Target, a DUF3224 domain-containing protein: MSENPRLPAACLLLALAVAGGVSPGARAAEPPSSPPPAREAPMTQHAQGLFDVKLSPLDLHDKAGGDARRGRMALDKTFHGDLDATGSGEMLTAAGDAQGSAGYVAIERVTGTLHGRSGSFALQHSGTLTRGTPELSITVVPDSGTGALAGISGRMTITISDGKHHYDFRYTLPQP

Starting design, a 67-residue minibinder: MKKKFDEILKGFKEIKKFVEKIKKKKKDPTIILPELGGIIFIFIYTKDLRLLIVYSEGNFAYILKKE

A model of the two together, with the target as the first chain:
Amino acid sequence: MSENPRLPAACLLLALAVAGGVSPGARAAEPPSSPPPAREAPMTQHAQGLFDVKLSPLDLHDKAGGDARRGRMALDKTFHGDLDATGSGEMLTAAGDAQGSAGYVAIERVTGTLHGRSGSFALQHSGTLTRGTPELSITVVPDSGTGALAGISGRMTITISDGKHHYDFRYTLPQP
Amino acid sequence: MKKKFDEILKGFKEIKKFVEKIKKKKKDPTIILPELGGIIFIFIYTKDLRLLIVYSEGNFAYILKKE
Repeated sequence: MSENPRLPAACLLLALAVAGGVSPGARAAEPPSSPPPAREAPMTQHAQGLFDVKLSPLDLHDKAGGDARRGRMALDKTFHGDLDATGSGEMLTAAGDAQGSAGYVAIERVTGTLHGRSGSFALQHSGTLTRGTPELSITVVPDSGTGALAGISGRMTITISDGKHHYDFRYTLPQP
Repeated sequence: MKKKFDEILKGFKEIKKFVEKIKKKKKDPTIILPELGGIIFIFIYTKDLRLLIVYSEGNFAYILKKE
């Protein structure tokens, strides 16, 4: 019967180093020459376009009442342009006591093509409004890329121009 | 008025209509419309009301807070 024990994240185990005995004769165990150079610095690429987003309310786990200061929403996006994809995920919000203050977090998976490469990846959001002043971070969840997007890393910014939502996705992929 | 609000409201005619209804029905509302993540966070405050509506693209979800 196979067992599949549940491991907590990030258990650090003691690494044991065993010193070998001296070989007969003069052996210079040269460490391997420097590993091949790490892949050359990946070029940052820019993907740009527009997106649409649809929010649908969901119930909170604790079923906060009508005076709730928190919210939960389904998040559905369509990306157009260099990223031709759909996003699917969820968003949690909280209102602060000061006027114009709130925060949100979100996770979404984006599936489609990026500059013609097919695959998927996840984005994570952390956003705050401090009395109306926004701050936003949207980054690729580590190692979430699939298909031709395996190894993707990056950051997305969002701006409004003429009432339209523009994204600028700055990303890297491992060199082939 | 601030140009930033006017630019945001051009893209969201439904929000503009909603905001104008609030202005007609409530005395001296404070309305704050920051955008974050492609989403409009509509904060509305009157003497008796504290409301946050989270809105995008003709659909909306909201957090309701009443003091």

The site was a largely hydrophobic stretch of target strands, including L55, M73, M91, Y104 and L129, bordered by loops carrying R69, D97 to S101, and G132. The binder lay against it with strands of its own. All structures and binding outcomes here were computed from models, not measured. Each round tested one swap on the best design so far, called the reference.

In round 1, L64V was predicted to be neutral. The leucine, on binder strand 4, only grazed target A68, and the shorter valine only grazed A68 and R69. With little contact either way, the starting design remained the reference.

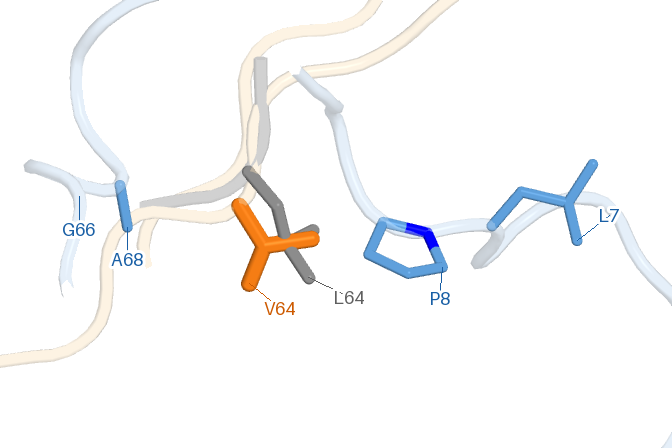
Binder L64V beside target G66 and A68, with the old side chain in gray, the new one in orange and target residues in blue. Throughout, dashed lines are the polar contacts of just the one model drawn; the text follows the consensus of the predictions, so the two can differ.

Round 2 tried L64Y, which was predicted to improve binding. Where leucine had hardly reached the target, tyrosine rested against A68 and R69, and binder V54 also gained contact with target L55. The larger ring probably spanned a gap that leucine and valine left open, offering a flat face to the target loop. Y64 was carried forward.

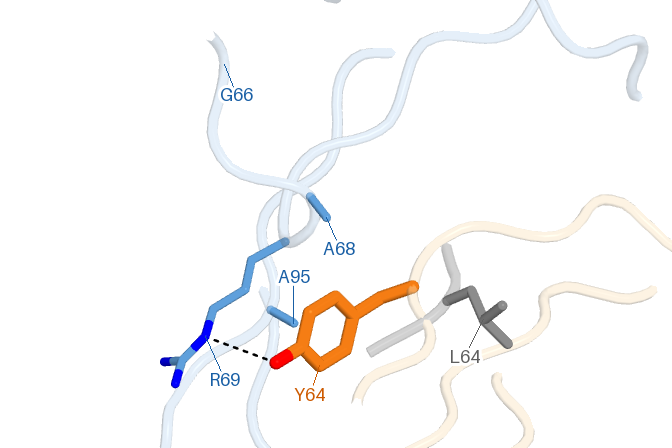
Binder L64Y with target G66, A68, R69 and A95.

F43V, in round 3, was expected to hurt badly. On binder strand 2, the phenylalanine had covered target G100, S101, A102 and L129, whereas the valine variant could not be placed reliably. Small target residues leave backbone exposed for a ring to lie on, and valine was likely too short to do that job. F43 stayed.

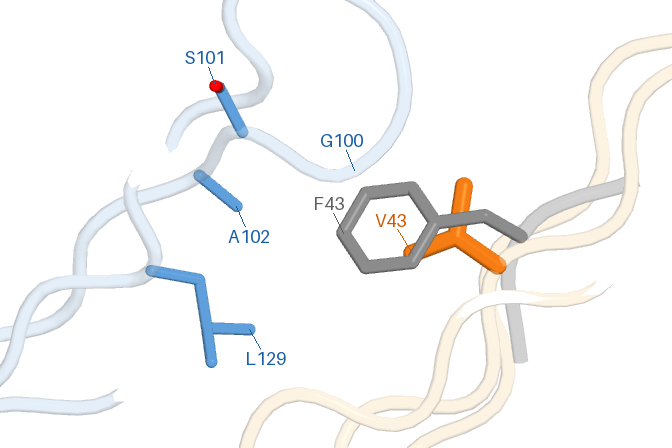
Binder F43V, overlaid on the reference pose, with target G100, S101, A102 and L129.

In round 4, L36D was predicted to be strongly deleterious. This leucine on binder strand 1 had nestled among target Y104, G127, T128, L129, P134 and L136. With aspartate, no dependable binding mode emerged, plausibly because a carboxylate pays heavily for shedding water in such nonpolar surroundings. The swap was dropped.

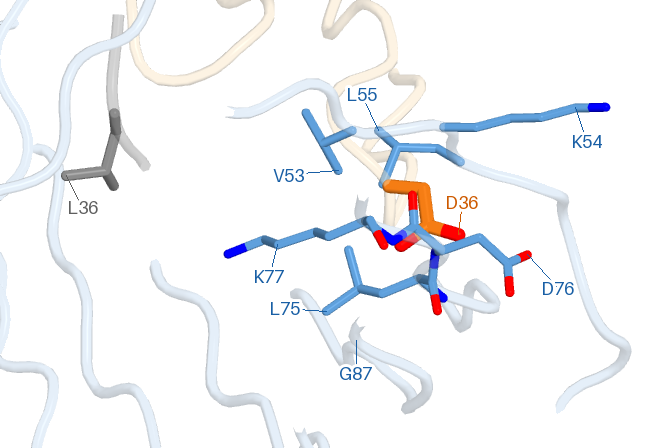
Binder L36D, overlaid on the reference pose, with target residues including V53, K54, L55 and L75.

Round 5 made Y45F, and the variant was expected to be a weaker binder. Both rings at this strand 2 position leaned on target Q99, but only tyrosine could hydrogen-bond to the backbone of target G100. Since the two differ by just a hydroxyl, losing that bond was the likely cost. The reference kept Y45.

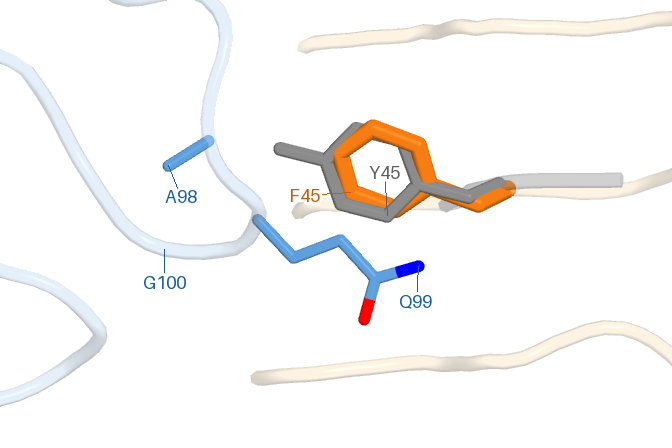
Binder Y45F with target A98, Q99 and G100.

L36Q, in round 6, was predicted to impair binding severely. Leucine's fit against target Y104, L129 and their neighbors gave way to an uncertain complex, and the swap was discarded. Glutamine is polar but uncharged, which suggested that aspartate's charge had not been the whole problem at this position.

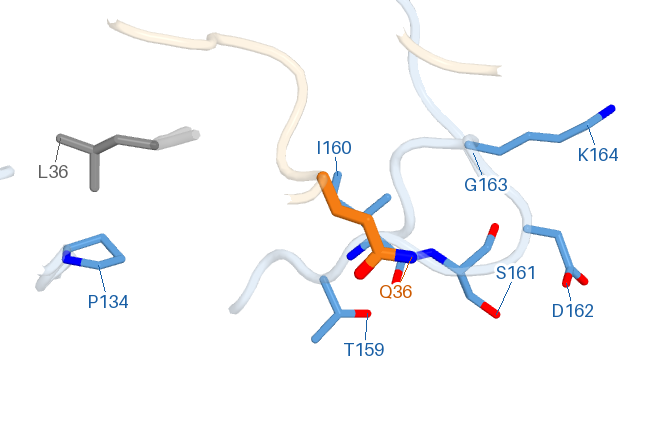
Binder L36Q, overlaid on the reference pose, with target P134 and T159 to K164.

Round 7 introduced E35L, which was expected to hurt a great deal. The glutamate, on binder strand 1, had lain against target I160. Leucine might seem a natural partner for isoleucine, yet the variant had no well-defined position on the target. The old contact did not explain so large a loss, and E35 stayed.

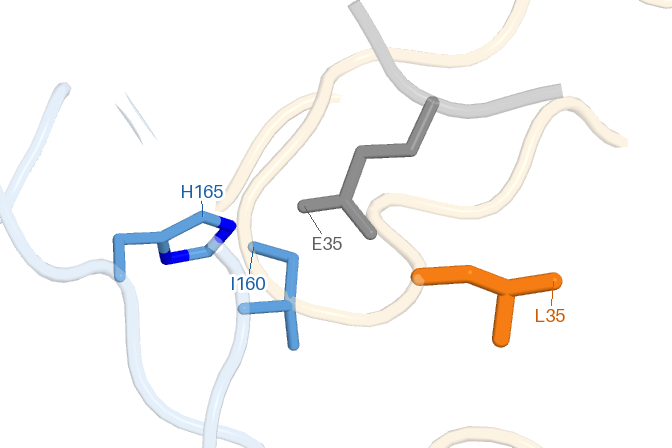
Binder E35L, overlaid on the reference pose, with target I160 and H165.

In round 8, E35M was predicted to be highly deleterious. Methionine is unbranched and flexible, so in principle it could have followed glutamate's path along target I160, but the modeled complex was again unreliable. Two failed hydrophobic replacements hinted that glutamate's polar end mattered, though no specific partner for it was evident. The reference was unchanged.

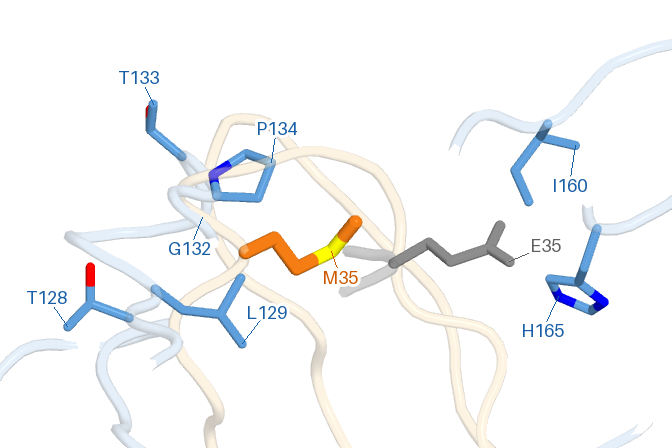
Binder E35M, overlaid on the reference pose, with target residues including L129, P134, I160 and H165.

E7N, in round 9, was expected to make no real difference. The position lay on binder helix 1, where neither glutamate nor asparagine made lasting contact with the target, so the interface presumably had little to gain or lose. It was not kept.

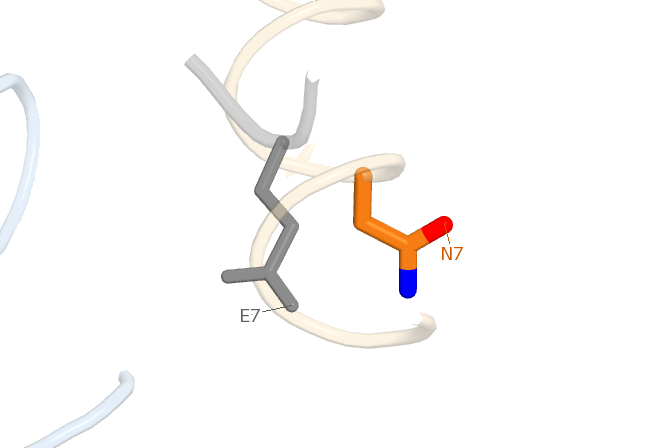
Binder E7N, with the old binder overlaid on the new pose and no target residue near enough to draw.

Round 10 tested E57D, giving what was expected to be a much weaker binder. The glutamate sat in a binder loop near target D52, another negative charge, and the aspartate variant found no convincing placement. Keeping the charge on a shorter side chain may have left it less room to turn away, but that is only a guess. E57 was retained.

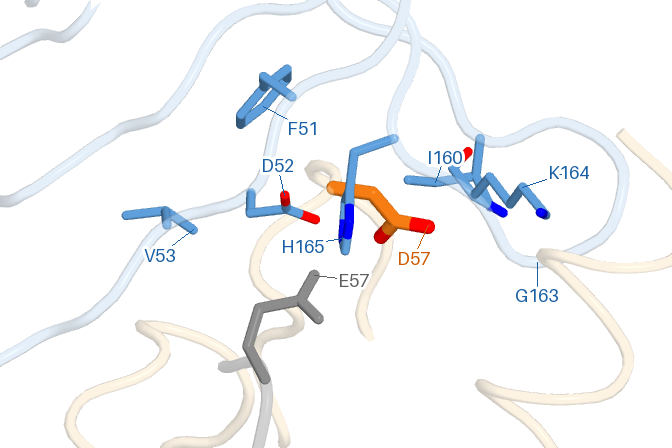
Binder E57D, overlaid on the reference pose, with target residues including F51, D52, V53 and H165.

In round 11, L36F was predicted to impair binding sharply. Phenylalanine kept the position hydrophobic, but leucine's seat by target Y104, L129 and L136 was not reproduced with any confidence. Together with the aspartate and glutamine results, this suggested a pocket that selected for size and shape as well as nonpolar character. L36 stayed.

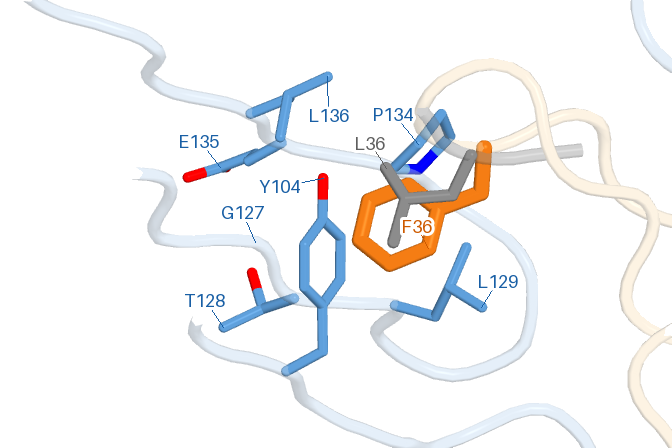
Binder L36F with target residues including Y104, L129, P134 and L136.

G38D, in round 12, was expected to hurt severely. The glycine, in the loop between binder strands 1 and 2, had made a backbone hydrogen bond to target H165, while the aspartate variant's placement was uncertain. The turn may have needed glycine's backbone freedom, or lacked room for a charged side chain. The swap was rejected.

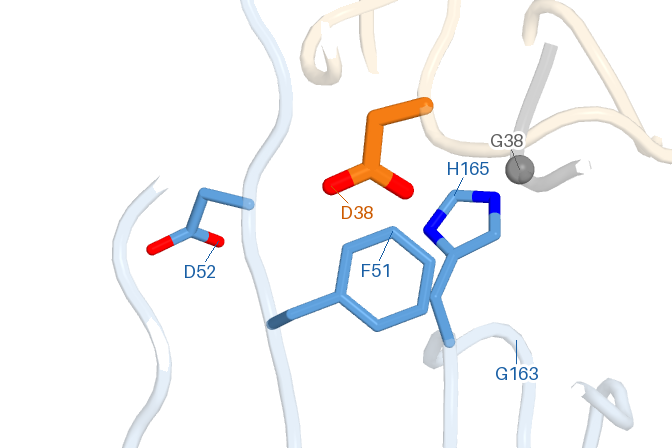
Binder G38D, overlaid on the reference pose, with target F51, D52, G163 and H165.

Round 13 made P34R, which was predicted to improve binding greatly. On binder strand 1, arginine kept proline's contacts with target L129 and G132 and added a hydrogen bond to the G132 backbone. Elsewhere, binder F12 picked up target I160 and G163, and binder F41 reached target A102, although binder Y64 lost its hold on target A68. Unlike proline, arginine can donate hydrogen bonds, and its long stem can still pack. The gain may have come from the new bond, from a strand free to settle differently, or both. This design became the reference.

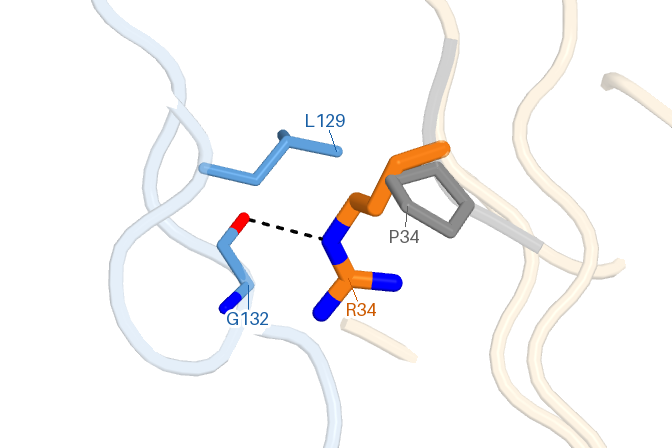
Binder P34R with target L129 and G132.

In round 14, A61N was predicted to be neutral. Alanine on binder strand 4 had just brushed target P57 and M73, and asparagine made fuller contact with M73. Meanwhile, binder R50 came near the similarly charged target R69, and binder E57 stopped resting against target D52. These small shifts may have canceled out, and A61 was kept.

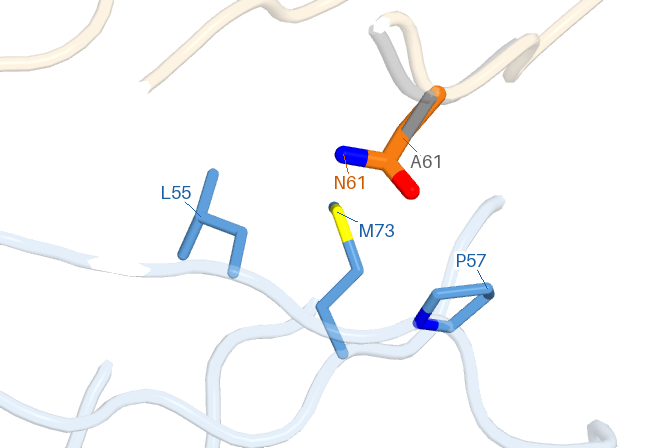
Binder A61N with target L55, P57 and M73.

F41W, in round 15, was predicted to be beneficial. Phenylalanine on binder strand 2 had contacted target A102 and L129, and tryptophan held both while extending to M91, T93 and Y104. The broader indole probably covered nonpolar surface that the smaller ring had left unused. W41 was carried forward.

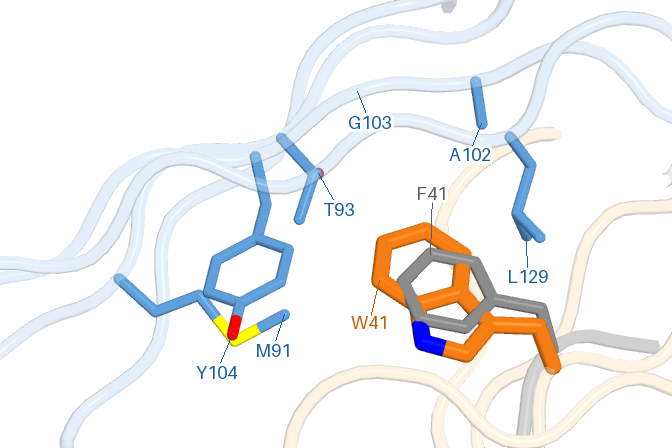
Binder F41W with target M91, T93, A102, Y104 and L129.

The best design overall combined L64Y, P34R and F41W, and was expected to be a far stronger binder than the starting design, with a confidently modeled interface.

Its sequence: MKKKFDEILKGFKEIKKFVEKIKKKKKDPTIILRELGGIIWIFIYTKDLRLLIVYSEGNFAYIYKKE

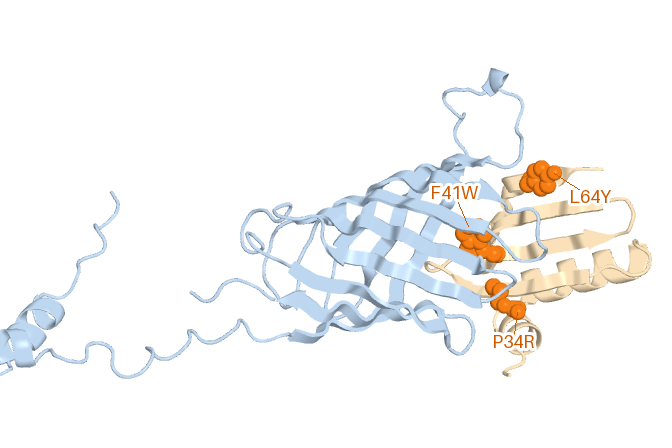
The whole final complex, with the target in pale blue, the binder in pale orange and the side chains changed by P34R, F41W and L64Y as orange spheres.

For this target, the predictions favored a closely fitted hydrophobic center: leucine at binder position 36 beside target Y104 and L129, tryptophan at 41 reaching across the target strands, and phenylalanine at 43 over target G100 to A102. Binder I39, L52, V54 and I63 extended that surface, though none was varied. Around the rim, the predictions favored tyrosine at 64 against target A68 and R69, along with hydrogen bonds to the target backbone, from binder R34 to G132 and binder Y45 to G100. Binder R50 and S56 made similar bonds but went untested.

The changes to avoid, by these predictions, were a polar or bulky aromatic residue at binder position 36, a small one at 43, and removal of the hydroxyl at 45. Binder E35, G38 and E57 were also best left alone among the options tried, since each swap there carried a large predicted penalty despite the modest contacts of the original residue.